Interviewer: The target is an ABM domain-containing protein from Pseudomonas: MLKLAINTIELQAQMDDDLHMEILSLLNRIKRISPHCVKYNLTPNTSSDGWIIKFTWLDTASMRNHFSSESLQALLTLLVSRCSKLYFEETFSTLE

The starting nanobody, numbered sequentially along its chain: QVQLQESGGGLVQAGGSLRLSCAASGIIIRIHEMAWYRQTPGKQRERIAIITSGGGTAYVDSVKGRFTISRDDAKNTMYLQMNSLIPEDTAVYYCNLEDDSGNYKESFWGRGTQVTVSS

Modelled complex:
């Protein structure tokens, strides 16, 4: 059984096109420089301003190493400045 | 139109080796995660190896150390090197490409190639 590590960031933001593109650009940069990152998603949550960012990683060590990366710091700076109600969660998933 | 074509399957004696290939057309594999799955009759399809666009790999325990997934982005092709084969490896092997980054999800599959390992 292959289990992957998932890092989830829940947030609230008025998501205009500029903010959406800025977030995706930073997520893509994290994916590009992280060989063990499987994928990322930015999807709306159930609330009108709610959004979910997910990163999927091949293993827990890779997921936790990204917390010290410059690219995560750039993402968090943007999120803190433009968004509210940031929640972070680590979970595991079996890829189908 | 995206197409994945597996090749390299066949009949091999236990202890032998095979190399599977998955050639992609209609999509550039460089930015996509790819995987090998296998299926025996009456069982669900199992992901046995994954390779990320950045070259990271992971394997299920039953094949770790014996199988190696790789990619050649210039040839738009993924491979599975299968060494030290055992009869339990007998299955149809499927190539998979996941386009699941960002806001869009698509999953593409090959038609499969049979691997049969005789004792």
């Amino acid at each position: 059984m292959l289990k992957l590590a998932i890092n989830t960031i829940e947030l609230q933001a008025q998501m205009d096109d500029d903010l959406h593109m800025e977030i995706l650009s930073l997520l893509n940069r994290i994916k590009r420089i992280s060989p063990h990152c499987v994928k990322y998603n930015l999807t709306p949550n159930t609330s009108s301003d709610g959004w979910i960012i997910k990163f999927t990683w091949l293993d827990t060590a890779s997921m936790r190493n990204h917390f010290s990366s410059e690219s995560l710091q750039a993402l968090l700076t943007l999120l803190v400045s433009r968004c509210s109600k940031l929640y972070f969660e680590e979970t595991f998933s079996t890829l189908e | 139109q995206v197409q994945l074509q597996e090749s390299g399957g066949g009949l091999v004696q236990a202890g032998g080796s095979l190399r599977l290939s998955c050639a992609a057309s209609g999509i550039i594999i460089r930015i996509h995660e790819m995987a090998w799955y296998r299926q025996t009759p009456g069982k669900q399809r199992e992901r046995i190896a994954i390779i990320t666009s950045g070259g990271g790999t992971a394997y299920v325990d039953s094949v770790k150390g014996r199988f190696t997934i790789s990619r050649d982005d210039a040839k738009n092709t993924m491979y599975l090197q299968m060494n030290s084969l055992i009869p339990e490896d007998t299955a149809v092997y499927y190539c998979n490409l996941e386009d699941d980054s960002g806001n869009y999800k698509e999953s593409f599959w090959g038609r499969g190639t049979q691997v049969t390992v005789s004792s």

Designer: All structures and binding changes here are computed predictions, with none confirmed by measurement.

Interviewer: What does G102W do in the binder's CDR3?

Designer: Predicted affinity is essentially unchanged. The glycine only grazes target N41, whereas tryptophan lies against target L24, S25 and N28 and makes a backbone hydrogen bond to Y40. The extra contacts bring no evident benefit, so the starting design remains the baseline.

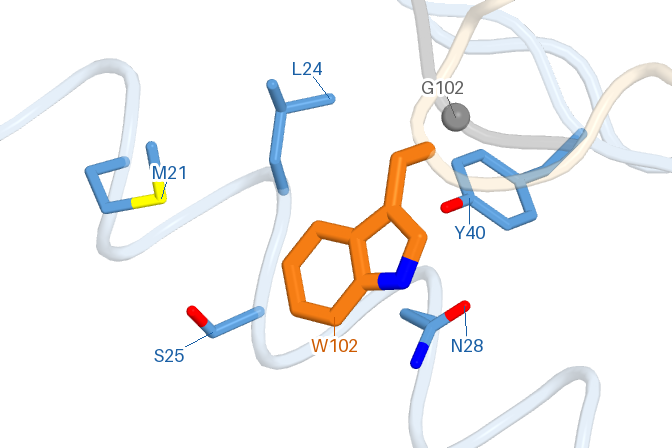
G102W near target L24, S25, N28 and Y40, with the old binder overlaid on the new pose, the old residue gray, the new orange and the target blue. These views use one predicted model apiece and draw its polar contacts as dashes; a bond that most other predictions lack is treated as absent in the text.

Interviewer: And G56F, in CDR2?

Designer: That gives a large predicted loss. The glycine's backbone hydrogen-bonds to the backbone of target P35, and with phenylalanine the complex cannot be modelled reliably. I infer that this close approach leaves little room for a ring.

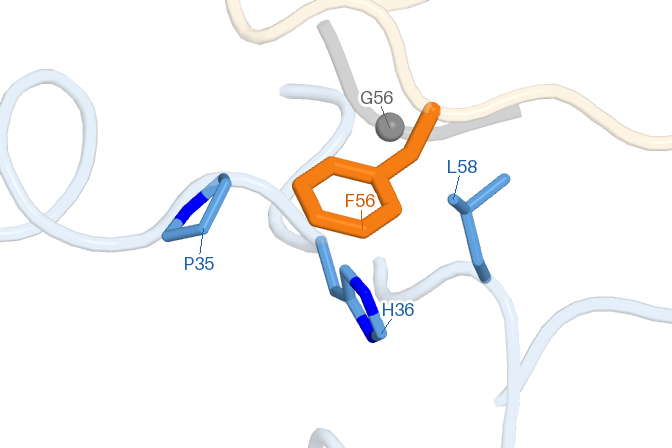
G56F beside target P35, H36 and L58.

Interviewer: How does D100R/S101M/N103D fare in CDR3?

Designer: It is expected to reduce affinity sharply. Binder D100 forms a salt bridge with target K39 and a backbone hydrogen bond to N41, while the other two positions have no stable contacts. The mutant's placement is uncertain. Arginine facing lysine could be repulsive, but the three mutations cannot be separated.

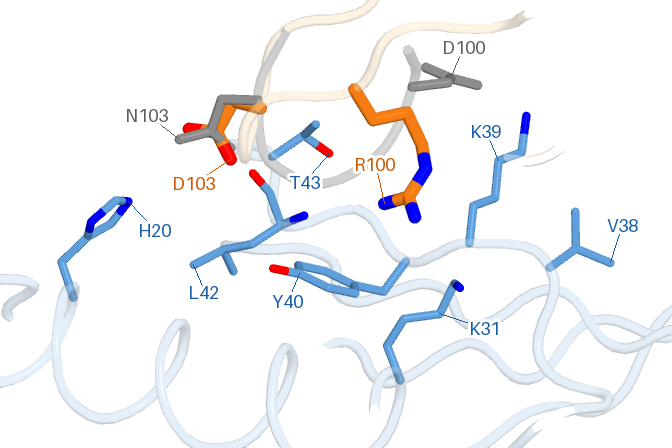
D100R and N103D near target K31, K39, Y40 and L42.

Interviewer: What about N103W alone?

Designer: It is a poorer predicted binder. The asparagine has no lasting contact to lose, and no dependable pose emerges with tryptophan, so contacts don't explain the result. The loop may struggle to accommodate that bulk.

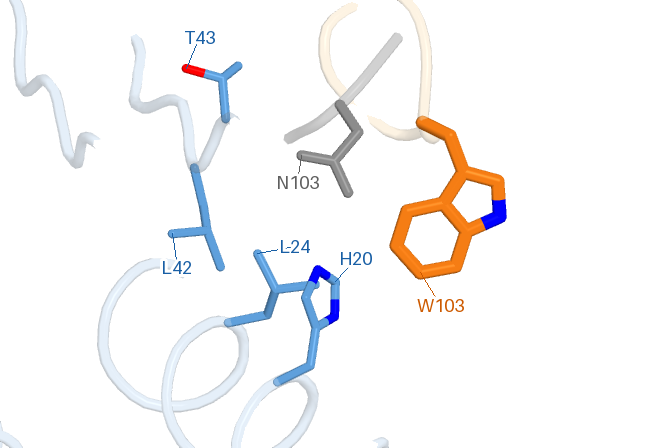
N103W overlaid on the earlier pose, near target H20, L24, L42 and T43.

Interviewer: Then D100Q/N103G?

Designer: Predicted affinity decreases, again without a trustworthy pose. Glutamine removes the charge that pairs with target K39, though this candidate alone cannot show which mutation is responsible.

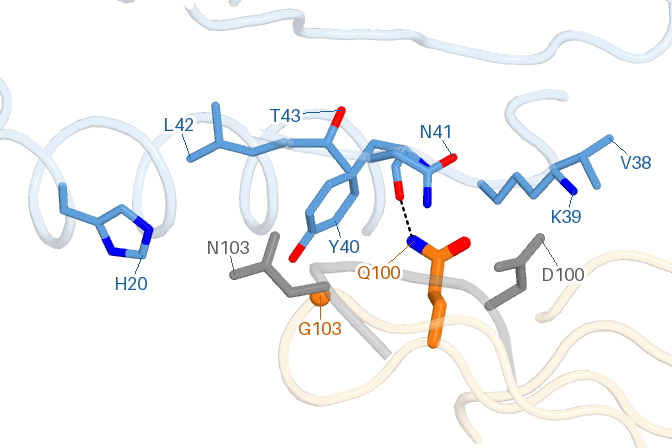
D100Q and N103G near target K39, Y40, N41 and L42.

Interviewer: What happens with G54L/N103G/K105T?

Designer: This is a predicted gain and becomes the baseline. In CDR2, leucine rests against target I33, S34 and P35, a partly hydrophobic patch that glycine hardly reached. In CDR3, two previously unengaged positions join in: G103 hydrogen-bonds backbone to backbone with target L42, and T105 hydrogen-bonds to target N41.

The salt bridges also rearrange. Binder D100 switches from target K39 to K31, and binder E98 takes over K39, while binder S53 and G56 lose their hydrogen bonds. No single mutation can claim the credit.

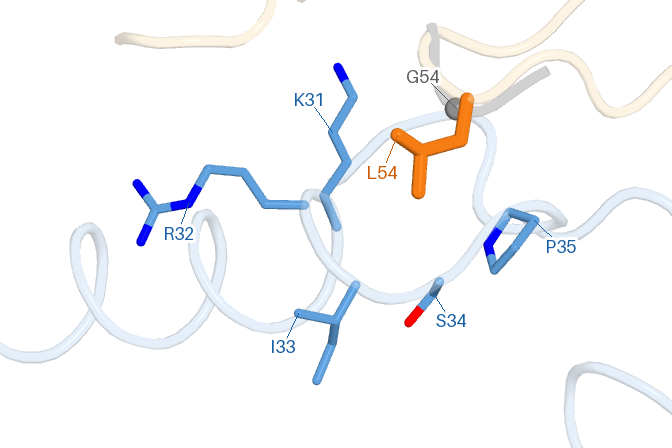
G54L beside target I33, S34 and P35.

Interviewer: On that baseline, what does G56L/Y59Q do?

Designer: Predicted affinity falls steeply. Both CDR2 residues originally make only glancing contact, G56 with target P35, H36 and L58, and Y59 with target L2. The mutant has no reliable pose. Crowding at binder position 56 would fit the phenylalanine result, although Y59Q may contribute.

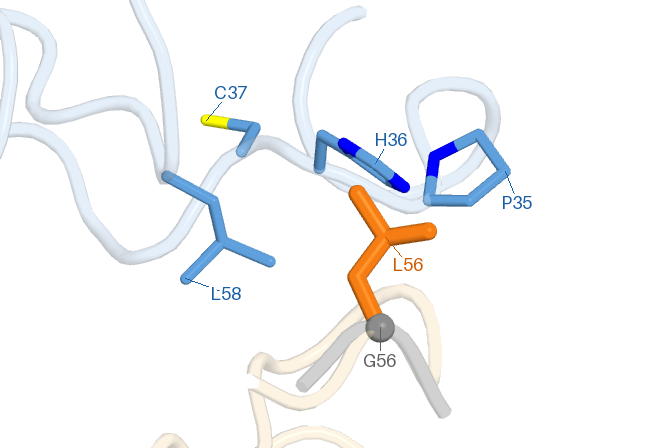
G56L overlaid on the earlier pose, near target P35, H36, C37 and L58.

Interviewer: And I28T/Y104T?

Designer: The pair is expected to enhance affinity, and both mutations are carried forward. Binder position 28, in CDR1, has no steady contact either way. In CDR3, Y104 lies against target T43 and P44, while threonine only brushes N41, L42 and T43. The contacts offer no explanation for the gain.

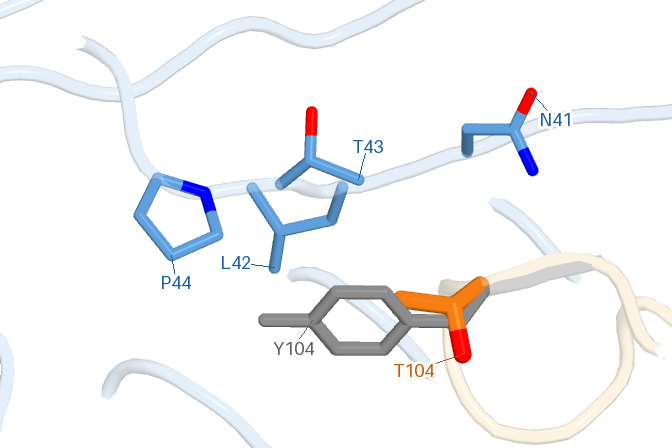
Y104T near target N41, L42, T43 and P44.

Interviewer: What comes of T52L/S53V/A58V in CDR2?

Designer: A much poorer predicted binder, with no convincing pose. Binder T52 hydrogen-bonds to the backbone of target P35 and nestles against H36, V38 and L58, whereas binder S53 and A58 make only slight contact. Leucine lacks threonine's hydroxyl and all three replacements add bulk, so lost hydrogen bonding or crowding could be responsible.

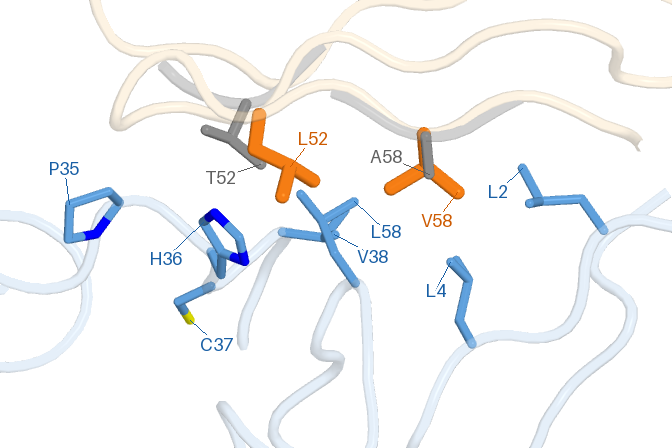
T52L and A58V overlaid on the earlier pose, near target L2, P35, H36, V38 and L58.

Interviewer: How about E33L/S53G/D100Q?

Designer: The predicted loss is large. In CDR1, leucine keeps E33's packing against target V38 but drops its salt bridge to K31. Binder Q100 also loses its bridge to K31, and G53 gives up a faint contact there. Binder E98's bridge to target K39 and G103's bond to L42 disappear too. Removing both acidic partners of K31 may matter, but the individual effects are unresolved here.

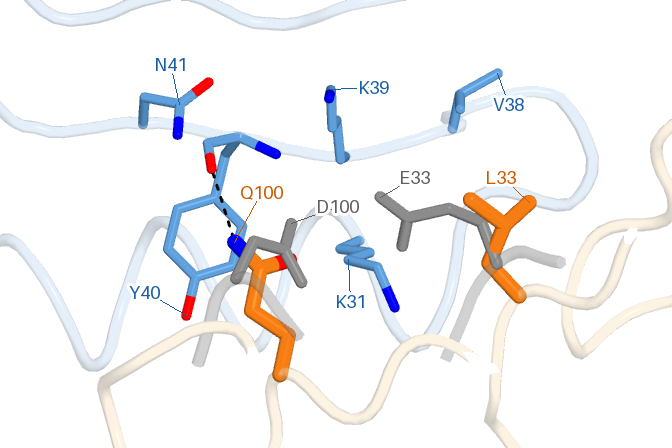
D100Q and E33L near target K31, V38, K39 and Y40.

Interviewer: And G56A/D100N/T104R?

Designer: Predicted affinity holds about level, so the baseline stays. Binder A56 touches target H36, suggesting room for a methyl group. Binder N100 replaces the salt bridge to target K31 with a hydrogen bond and still lies against K39, though the bond to Y40's backbone is gone. Binder R104 only skims the target. Small effects could be cancelling.

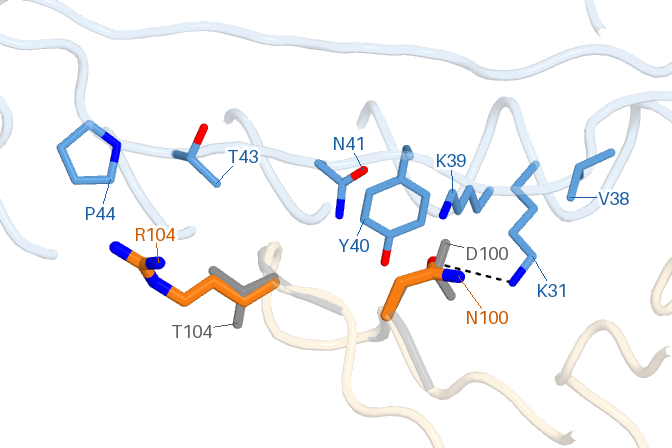
D100N and T104R near target K31, K39, N41, T43 and P44.

Interviewer: What does E98I do in CDR3?

Designer: It is expected to reduce affinity greatly. Glutamate forms a salt bridge with target K39, while isoleucine makes no sustained contact. Since this is a single mutation, it suggests that the charge pair is an important anchor.

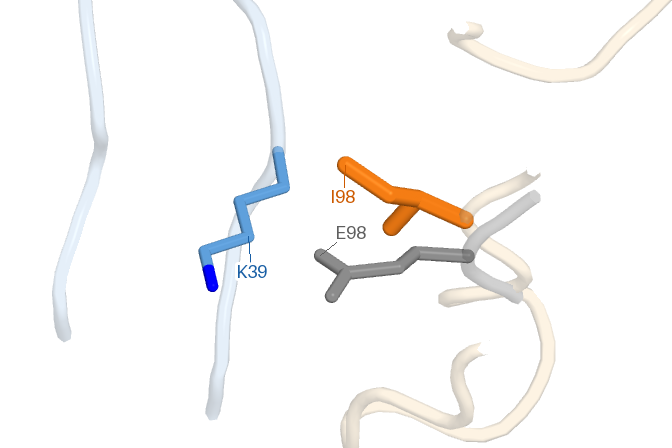
E98I beside target K39.

Interviewer: And D100Q by itself?

Designer: Predicted affinity decreases markedly. Glutamine still touches target K39 and hydrogen-bonds to the backbone of Y40, but loses the salt bridge to K31. This mutation could account for the loss with E33L/S53G/D100Q. Charge is probably only part of the reason, because neutral asparagine is tolerated in combination. Its shorter side chain may be better placed to engage K31.

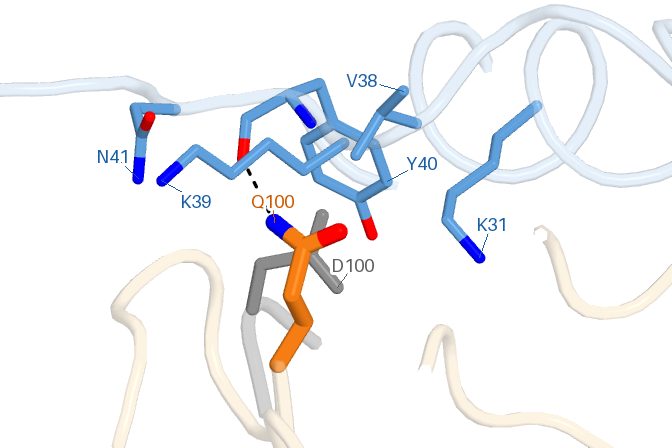
D100Q near target K31, K39 and Y40.

Interviewer: What about T104R alone?

Designer: There is no appreciable predicted change. Threonine lightly touches target N41, L42 and T43, and arginine does the same with N41, T43 and P44. Neither appears to contribute much, and the baseline keeps threonine.

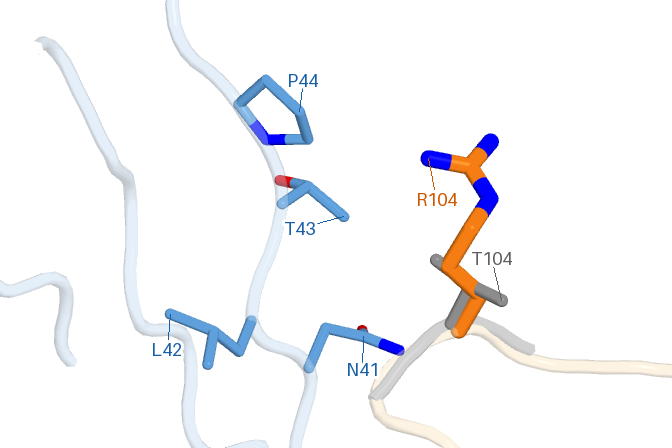
T104R near target N41, L42, T43 and P44.

Interviewer: How does E33A fare in CDR1?

Designer: Predicted affinity increases, making this the new baseline. Alanine gives up the salt bridge to target K31 but keeps the contact with V38. Binder T52 now also packs against target C37, and binder D100 against Y40. With D100 already pairing with K31, the glutamate may be redundant, and a small side chain may let the neighbouring loops settle closer.

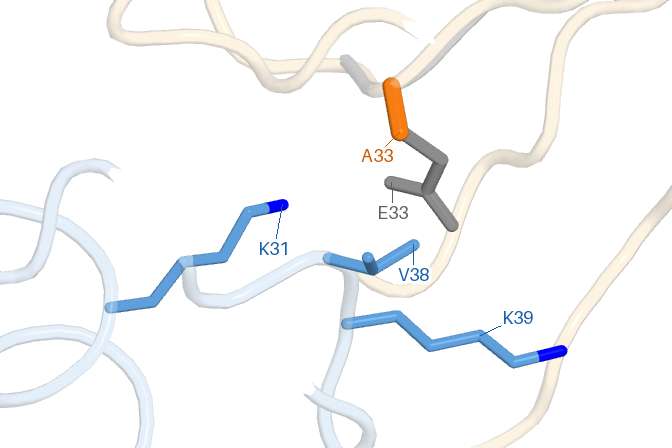
E33A near target K31, V38 and K39.

Interviewer: Then D100Y?

Designer: That brings a large predicted loss. Tyrosine lies against target K31 and K39, but loses the salt bridge to K31 and both the packing and the hydrogen bond with Y40. Aromatic contact seems a poor substitute for a short polar side chain here.

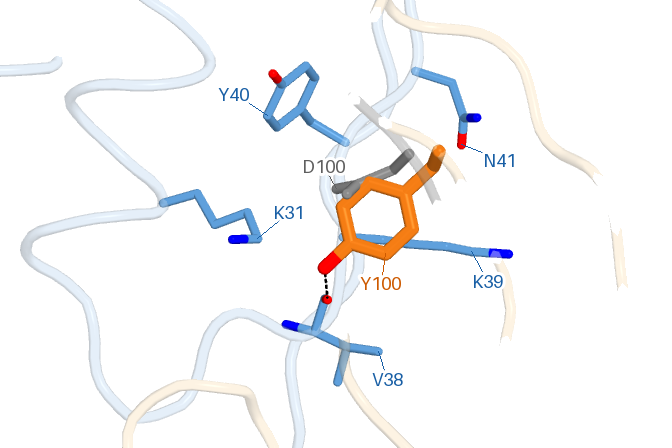
D100Y near target K31, K39 and Y40.

Interviewer: And T57I in CDR2?

Designer: Predicted affinity stays much the same, and the mutation is not kept. Either side chain merely grazes target L58. Binder L54 gains contact with target R32, and binder G56 regains its backbone bond to P35, without a clear benefit.

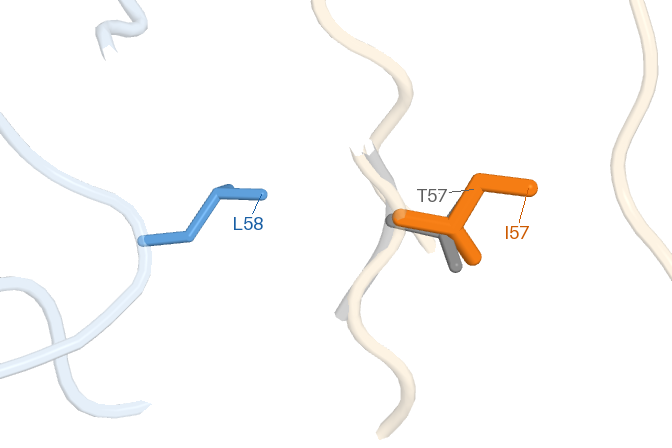
T57I beside target L58.

Interviewer: Which design is best overall?

Designer: The one carrying I28T/E33A/G54L/N103G/Y104T/K105T. It is a far better predicted binder than the start, and its interface is modelled with confidence: QVQLQESGGGLVQAGGSLRLSCAASGITIRIHAMAWYRQTPGKQRERIAIITSLGGTAYVDSVKGRFTISRDDAKNTMYLQMNSLIPEDTAVYYCNLEDDSGGTTESFWGRGTQVTVSS

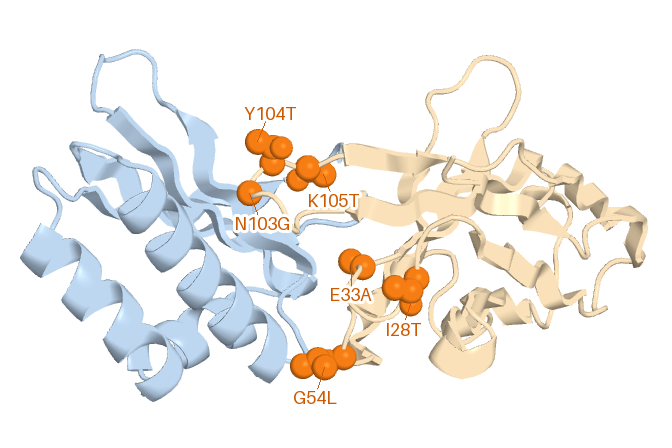
The final complex, with the target pale blue, the binder pale orange and side chains that differ from the start shown as orange spheres.

Interviewer: What does this target want from a binder?

Designer: The predictions favor a partner for each of two target lysines: binder E98 for K39, and a short polar residue at 100, with aspartate the best supported, for K31. They also favor hydrogen bonds along the target's Y40 to L42 strand, supplied by binder D100, G103 and T105.

Around the target's P35 loop and V38, they favor a small alanine at binder position 33, threonine at 52 and leucine at 54, though the evidence for L54, like that for T52, G103 and T105, comes from combined mutations. Binder R47, I50, A58 and V60 cover target L2 in the model, but their individual importance is untested.

The predictions argue against bulky residues at binder positions 56 and 103, long or aromatic ones at 100, and a hydrophobic replacement for E98. Extra contact alone, as with tryptophan at 102, need not improve predicted affinity.